The surface that the binder covered on the glycine cleavage system H protein was a patch of strands and loops bordered by helices, where hydrophobic side chains lay among charged ones. The binder was a nanobody (VHH) of 117 residues, which met this patch with its three complementarity-determining regions, CDR1, CDR2 and CDR3.

Target sequence: MIKYTETYEYIIVDGNVGTVGISGEASDKLGEIYLVELPEIGKSFAKGQEAAVIESVKSAADVYCPVGGNVIEINSALETKPELVSNSPLEDGWLFKIEIADTSELAELMDREEFKKHLNEES

Starting nanobody sequence: EVQLVESGGGLVQPGGSLRLSCVGSGRISSNTIVGWYRQAPGQEPEFLARIYGTDSTYYADSVKGRFTISRDLAKSTVYLQMDYLKPEDTAVYYCNAKRAMEDDQAWGQGTQVTVSS

The two are predicted to dock like this:
């Protein structure tokens, strides 16, 4: 199951584990990504709290945690290959994994169709 | 683009309340992240609160429970309700608006809040 936030993050859910990254649409907005600042394993975040930072040649963007959880894994490949976030956002370019604290928060997130409508509401 | 104007600052006694307003000249939508910050002289800016999405909010620990962020999208306005004010809340208060994954930010010029006897 995949869900999206209004701030262009995704979470791929398998049981109580969520894999967090930014959508392909978000990576397109950022341009060339050269640095990713990942959270510490074991740290807990609330829904909407800044958990990571992506730095591109155009900007630095906060990554907000889609739902509350505790970080159980980070994608260490991004230390040397930050371009994976752009080149493979949903596969090799994931950022971190959380153990979800409250799965009812997922109901507040968008599915893919709702997310596409959200993108079209930008003007 | 969004241009921001803060208002509602002033002098207030300890324990009092103020409501700050941040009015956007452009559209504030659900994908606009609006935050409140404050800066006292000689200090670094401090994040206070943020509102985004469908009424999603996040608060710094220093103000949680005393400050409430809200918005009125029809008026392109974001509010900061500040209750039980303390002298250490004295600062210039700024609002900031940005869109997710974009570098362009807008800052207001600030509104002074002074909490003093």

Residues were numbered sequentially along each chain, not by an antibody scheme. All mutations were made in the nanobody, and each mutant was built on and compared with the current lead, initially the starting design. Every structure, and every gain, loss or neutral effect described here, was a computational estimate rather than a measurement.

## Mutant 1: G53Y

G53Y put a large aromatic side chain in CDR2, where the glycine had only grazed target E6. Predicted affinity for the target was reduced, and the mutant could not be placed on it reliably. The loop may have lacked room for a ring, or needed the backbone freedom of glycine. G53 was retained.

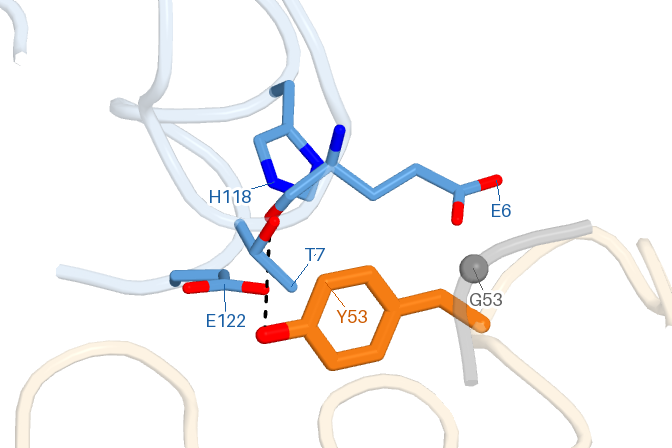
G53Y near target E6, T7, H118 and E122, with the old side chain gray, the new one orange and target residues blue, as in all close-ups. Only one of the repeated predictions is pictured each time, with dashes for its possible hydrogen bonds; the discussion ignores those that don't recur across predictions.

## Mutant 2: R99N

R99N shortened and neutralized a CDR3 arginine that lay at the very edge of contact with target E122. The variant was predicted to be a worse binder than the current lead and was dropped. Its binding geometry was uncertain. So faint an original contact did not explain the loss, although a short polar side chain may have disturbed the loop.

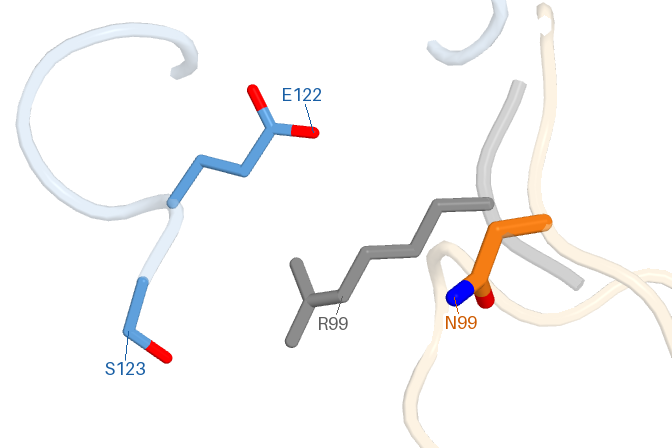
R99N with target E122 and S123.

## Mutant 3: R99M

R99M replaced the same arginine, beside target E122, with a long, uncharged side chain. Modelled binding held about steady, and methionine brushed E122 just as lightly. The positive charge therefore seemed dispensable, and the contrast with asparagine suggested that length or nonpolar character mattered more. With nothing gained, R99 stayed.

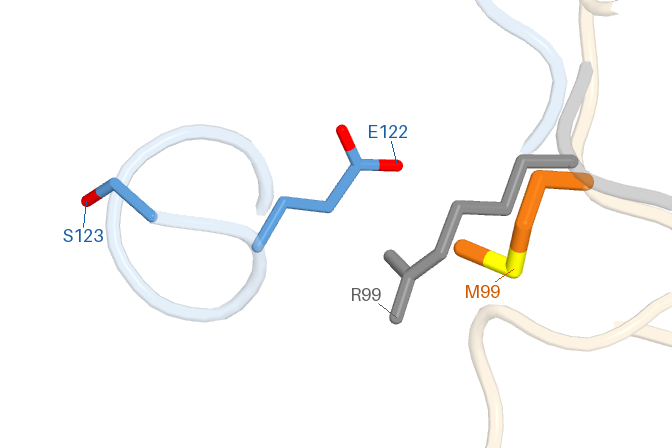
R99M with target E122 and S123.

## Mutant 4: E102R

E102R reversed the charge of a CDR3 glutamate that formed a salt bridge with K29, on a target helix. Affinity was expected to fall with this mutation, and no dependable complex emerged. Arginine presumably turned an attraction to the lysine into a repulsion. The glutamate was kept.

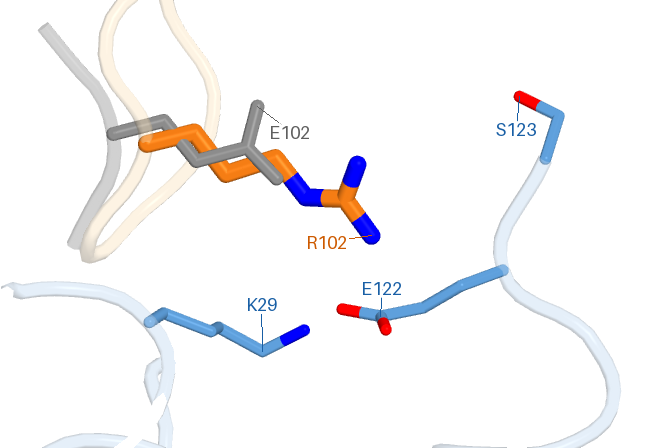
E102R with target K29, E122 and S123.

## Mutant 5: M101F

M101F altered the CDR3 residue that rested in a hydrophobic pocket formed by target Y8, I22, A26 and L30. With this mutation, the binder was predicted to grip the target far better. Phenylalanine kept those partners and also reached target K29, A61 and V63, so the broad, rigid ring probably filled the pocket more completely. Elsewhere, binder N31 lost its hydrogen bond to target E122, and binder D103 lost contact with target S59. This mutant became the current lead.

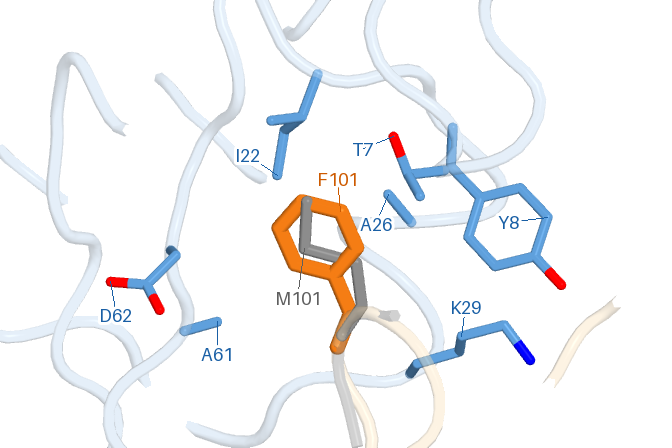
M101F among target T7, Y8, I22, A26, K29, A61 and D62.

## Mutant 6: I33F

I33F enlarged a CDR1 side chain that lay against target T7 and Y64. Computed affinity was greatly reduced, and the mutant had no well-defined position on the target. This site apparently could not accommodate a ring in place of the compact, branched isoleucine, which was retained.

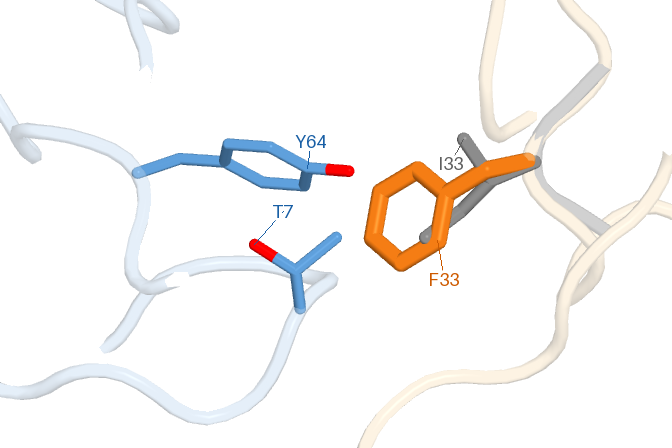
I33F, laid onto the earlier design's pose, with target T7 and Y64.

## Mutant 7: R50I, F101R and D103T

In CDR2, R50I removed an arginine that formed a salt bridge with target E50, hydrogen-bonded to the G48 backbone and leaned on Y64. In CDR3, F101R put a charge in the hydrophobic pocket, and D103T changed an aspartate now touching target K58. The variant was modelled as a far worse binder than the current lead and was discarded without yielding a credible complex. Losing the salt bridge and burying a charge were both plausible causes, but could not be separated.

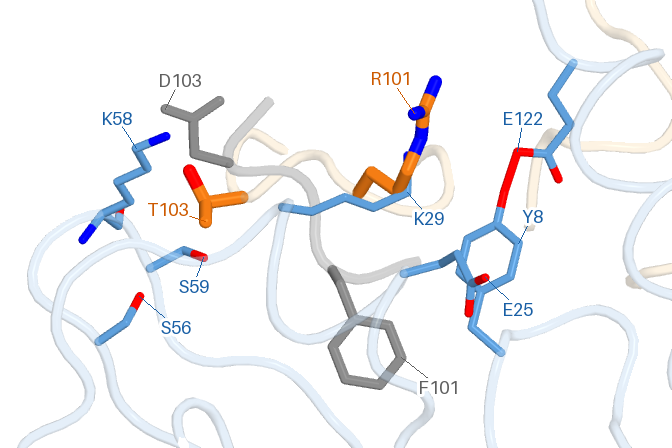
F101R and D103T, laid onto the earlier design's pose, with target Y8, E25, K29, S56, K58, S59 and E122.

## Mutant 8: E102K

E102K substituted lysine for the glutamate paired with target K29. Binding dropped steeply in the model, which settled on no reliable arrangement of the two proteins. Arginine and lysine had now both been unfavorable here, pointing to charge rather than shape as the likely cause. E102 remained.

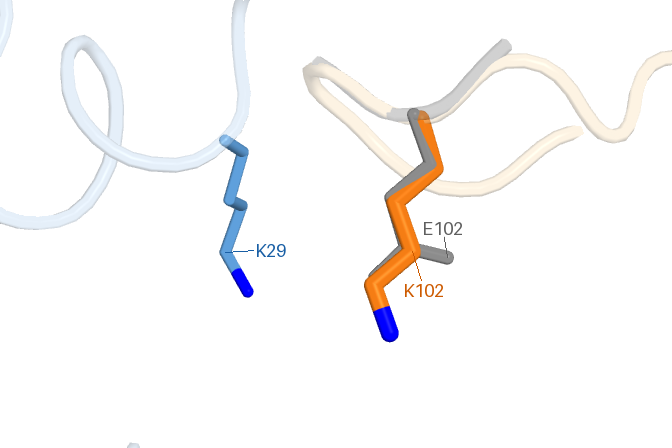
E102K with target K29.

## Mutant 9: S56D, A100E and F101Q

S56D added an acid to CDR2 where the serine skimmed target E6. A100E added another where the CDR3 alanine sat against target T7 and Y8, and F101Q made the pocket residue polar. Together they were expected to lower affinity sharply, and none was carried forward. The bound geometry was unresolved. Repulsion from E6, crowding at T7 and Y8, and poorer filling of the pocket could each have contributed.

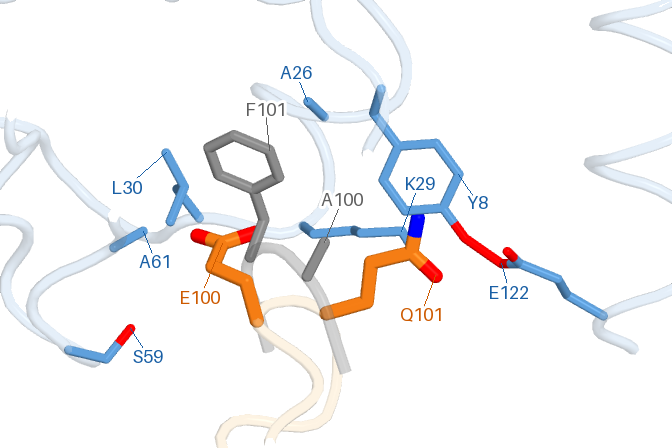
F101Q and A100E, laid onto the earlier design's pose, with target Y8, A26, K29, L30, S59, A61 and E122.

## Mutant 10: I33T, S56Y and D103S

I33T made the residue against target T7 and Y64 smaller and more polar, S56Y enlarged the serine near target E6, and D103S neutralized the aspartate beside target K58. This binder was predicted to hold the target far less well and was set aside. No trustworthy structure was obtained. Weaker hydrophobic contact at position 33 was one possible cause, although no single mutation could be blamed.

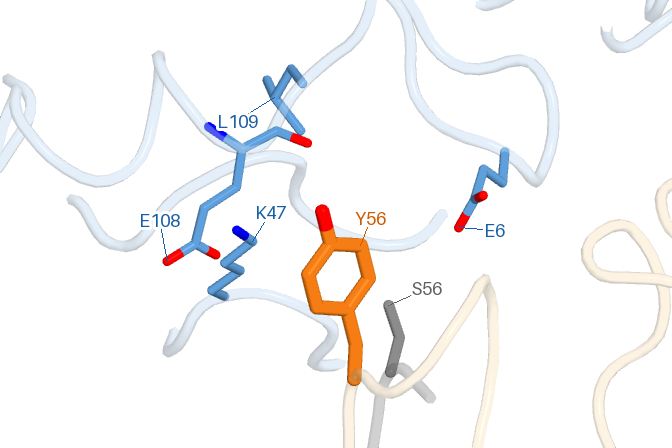
S56Y with target E6, K47, E108 and L109.

## Mutant 11: G53N, Y58L and D103A

G53N gave a side chain to the glycine near target E6. Y58L removed a CDR2 ring that lay over target G48 and Q49 and hydrogen-bonded to the latter, while D103A trimmed the aspartate at target K58. Predicted affinity was much reduced, and the placement of the binder was doubtful. Loss of the glycine or of the flat aromatic contact may have been responsible. The current lead stood.

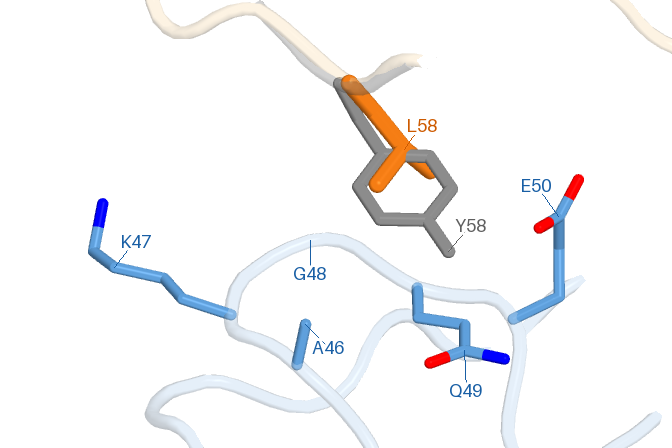
Y58L, laid onto the earlier design's pose, with target A46, K47, G48, Q49 and E50.

## Mutant 12: I33L

I33L exchanged the isoleucine against target T7 and Y64 for its isomer. The variant was computed to be a far worse binder than the current lead, with no convincing docked structure. Since leucine has the same size and similar hydrophobicity, this site probably depended on the precise shape of isoleucine, a reading consistent with I33F. I33 was again kept.

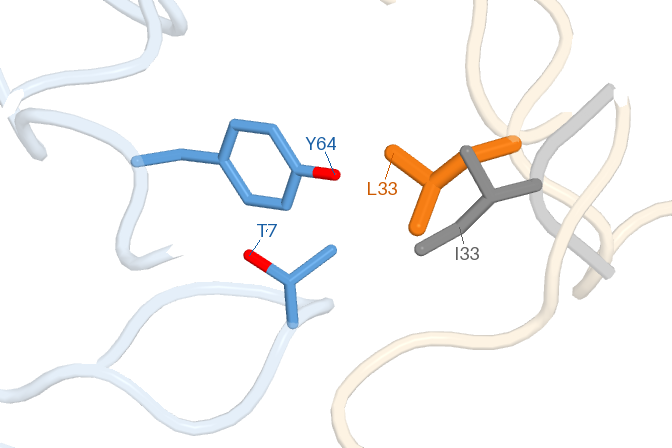
I33L with target T7 and Y64.

## Mutant 13: D103A

D103A, this time alone, reduced the CDR3 aspartate touching target K58 to a small, neutral residue. Modelled binding rose, and the mutant became the current lead. Alanine still touched K58, so the contacts did not explain the gain. The aspartate had formed no salt bridge there and may have been costly to strip of water. The result also suggested that the loss in mutant 11 came from G53N, Y58L or both.

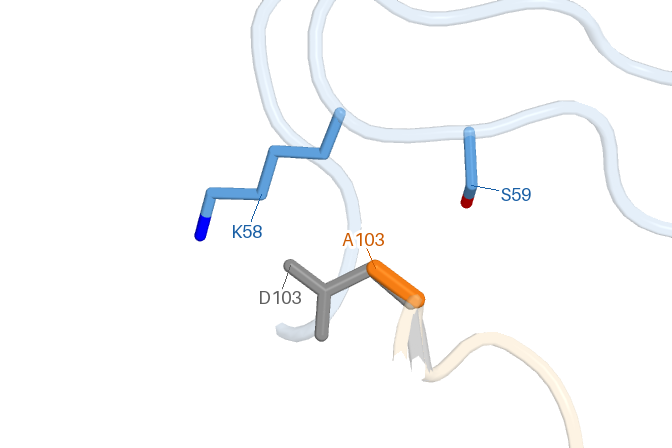
D103A with target K58 and S59.

## Mutant 14: F101H

F101H placed a smaller, polar ring where phenylalanine contacted target Y8, I22, A26, K29, L30 and A61. Affinity was expected to fall steeply, and the complex could not be modelled with confidence. Aromaticity alone seemed insufficient, perhaps because the pocket offered little to the nitrogens of histidine. F101 was retained.

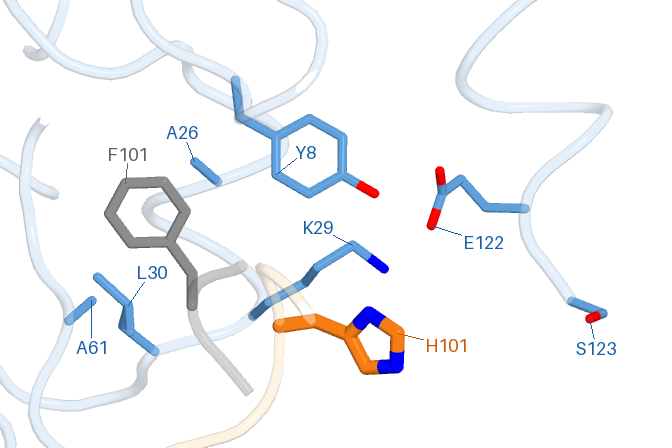
F101H with target Y8, A26, K29, L30, A61, E122 and S123.

## Mutant 15: N31Y, R50M and Y58T

N31Y enlarged a CDR1 residue touching target E122. R50M neutralized the arginine that engaged target G48, E50 and Y64, and Y58T removed the ring over target G48 and Q49. The predicted grip on the target was far weaker, and no clear binding mode remained. Two mutations stripped contacts from the same target loop, a plausible cause, though N31Y could not be excluded. All three were dropped.

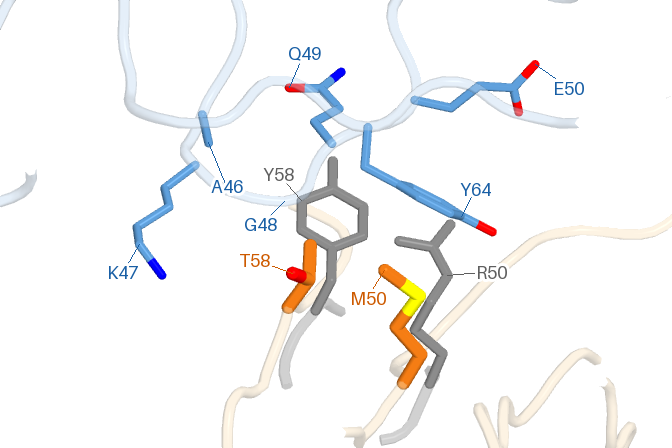
Y58T and R50M with target A46, K47, G48, Q49, E50 and Y64.

## Mutant 16: F101N

F101N put a short amide in place of the ring that filled the pocket around target Y8, I22 and L30. Computed affinity was greatly reduced, and the binder's position became uncertain. Asparagine was probably both too small and too polar, in keeping with every other polar or charged residue tried here. The phenylalanine stayed.

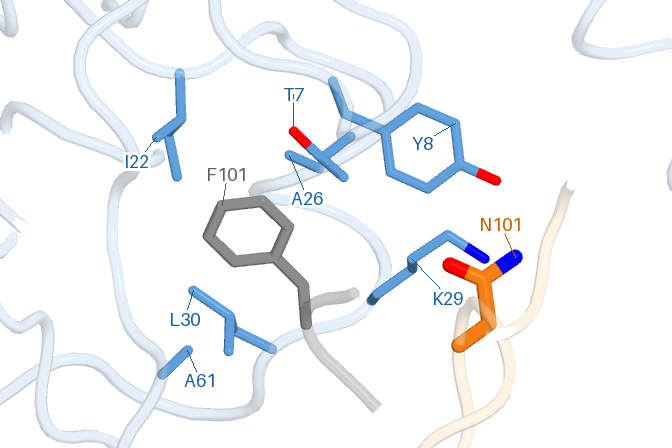
F101N, laid onto the earlier design's pose, with target T7, Y8, I22, A26, K29, L30 and A61.

## Mutant 17: Y52G

Y52G deleted a CDR2 side chain that, in the current lead, rested on target T7. The variant was predicted to be a far worse binder and was not pursued. It gave no reliable bound structure. Glycine probably left a gap at the interface and may also have loosened the loop.

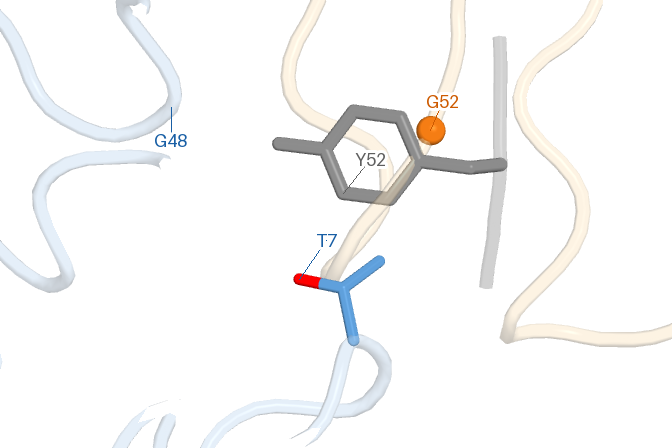
Y52G with target T7 and G48.

## Mutant 18: T54R, Y58F and A100P

T54R changed a CDR2 threonine that hydrogen-bonded to target E6 through both backbone and side chain. Y58F removed the hydroxyl from the ring over target G48 and Q49, and A100P introduced proline against target T7 and Y8. Binding rose in the model, and all three mutations passed into the current lead.

R54 kept the backbone hydrogen bond and formed a salt bridge with E6, while F58 and P100 preserved their predecessors' contacts. Binder S30 also gained a hydrogen bond to target E121. The new charge pair or a stiffer CDR3 may have helped, but no mutation was tested alone.

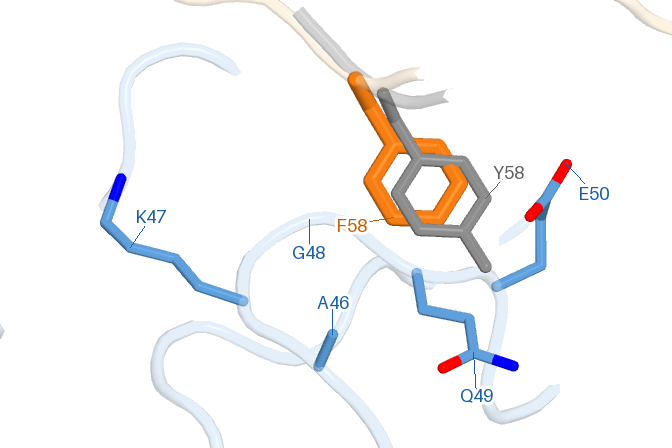
Y58F with target A46, K47, G48, Q49 and E50.

## Mutant 19: R50Q

R50Q substituted a neutral amide for the arginine that paired with target E50, hydrogen-bonded to the G48 backbone and lay against Y64. Affinity was expected to fall sharply, and R50 was kept. Glutamine made only glancing contact with E50 and Y64. Binder S30 and S56 also lost their hydrogen bonds to target E121 and E6, respectively, and binder F58 lost contact with target G48. The charge and reach of arginine thus appeared to steady the wider interface, consistent with the combinations containing R50I and R50M.

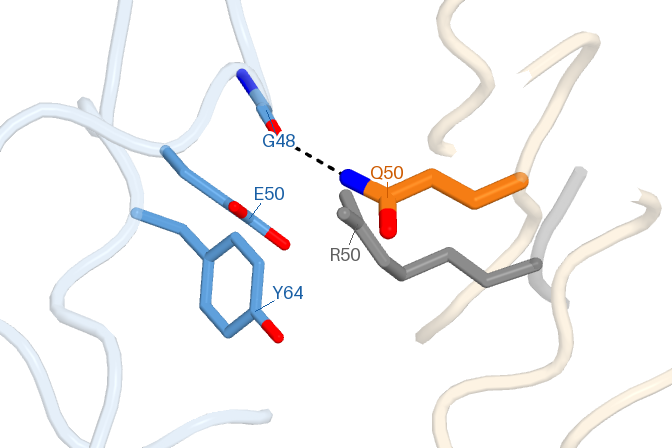
R50Q with target G48, E50 and Y64.

## The final design and the target's preferences

The best design overall was mutant 18, which carried T54R, Y58F, A100P, M101F and D103A. Its modelled interface was well defined, and it was predicted to bind far better than the starting nanobody.

Final nanobody sequence: EVQLVESGGGLVQPGGSLRLSCVGSGRISSNTIVGWYRQAPGQEPEFLARIYGRDSTFYADSVKGRFTISRDLAKSTVYLQMDYLKPEDTAVYYCNAKRPFEADQAWGQGTQVTVSS

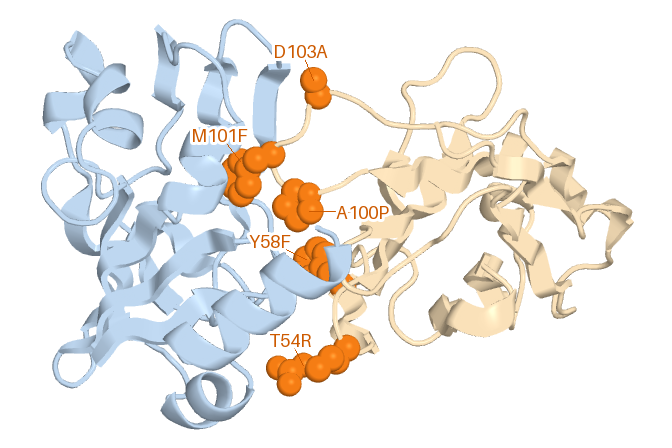
The whole final complex, with the target pale blue, the binder pale orange and the side chains that differ from the start shown as orange spheres.

Above all, the predictions favored a large, nonpolar ring at binder position 101, filling the pocket of target Y8, I22, A26, K29, L30 and A61. Around it they favored complementary charges, with binder E102 facing target K29 and binder R50 facing target E50. Near target T7, they preferred isoleucine at binder position 33 and tyrosine at 52. Arginine at 54 beside target E6, phenylalanine at 58 over target G48 and Q49, and proline at 100 against target T7 and Y8 were supported only as a set. Alanine was preferred to aspartate at 103, next to target K58, and position 99 accepted arginine or methionine.

The changes to avoid, on these predictions, were polar residues at binder position 101, positive charge at 102, loss of the arginine at 50 or the ring at 52, bulk at 53, asparagine at 99 and even a conservative reshaping of I33.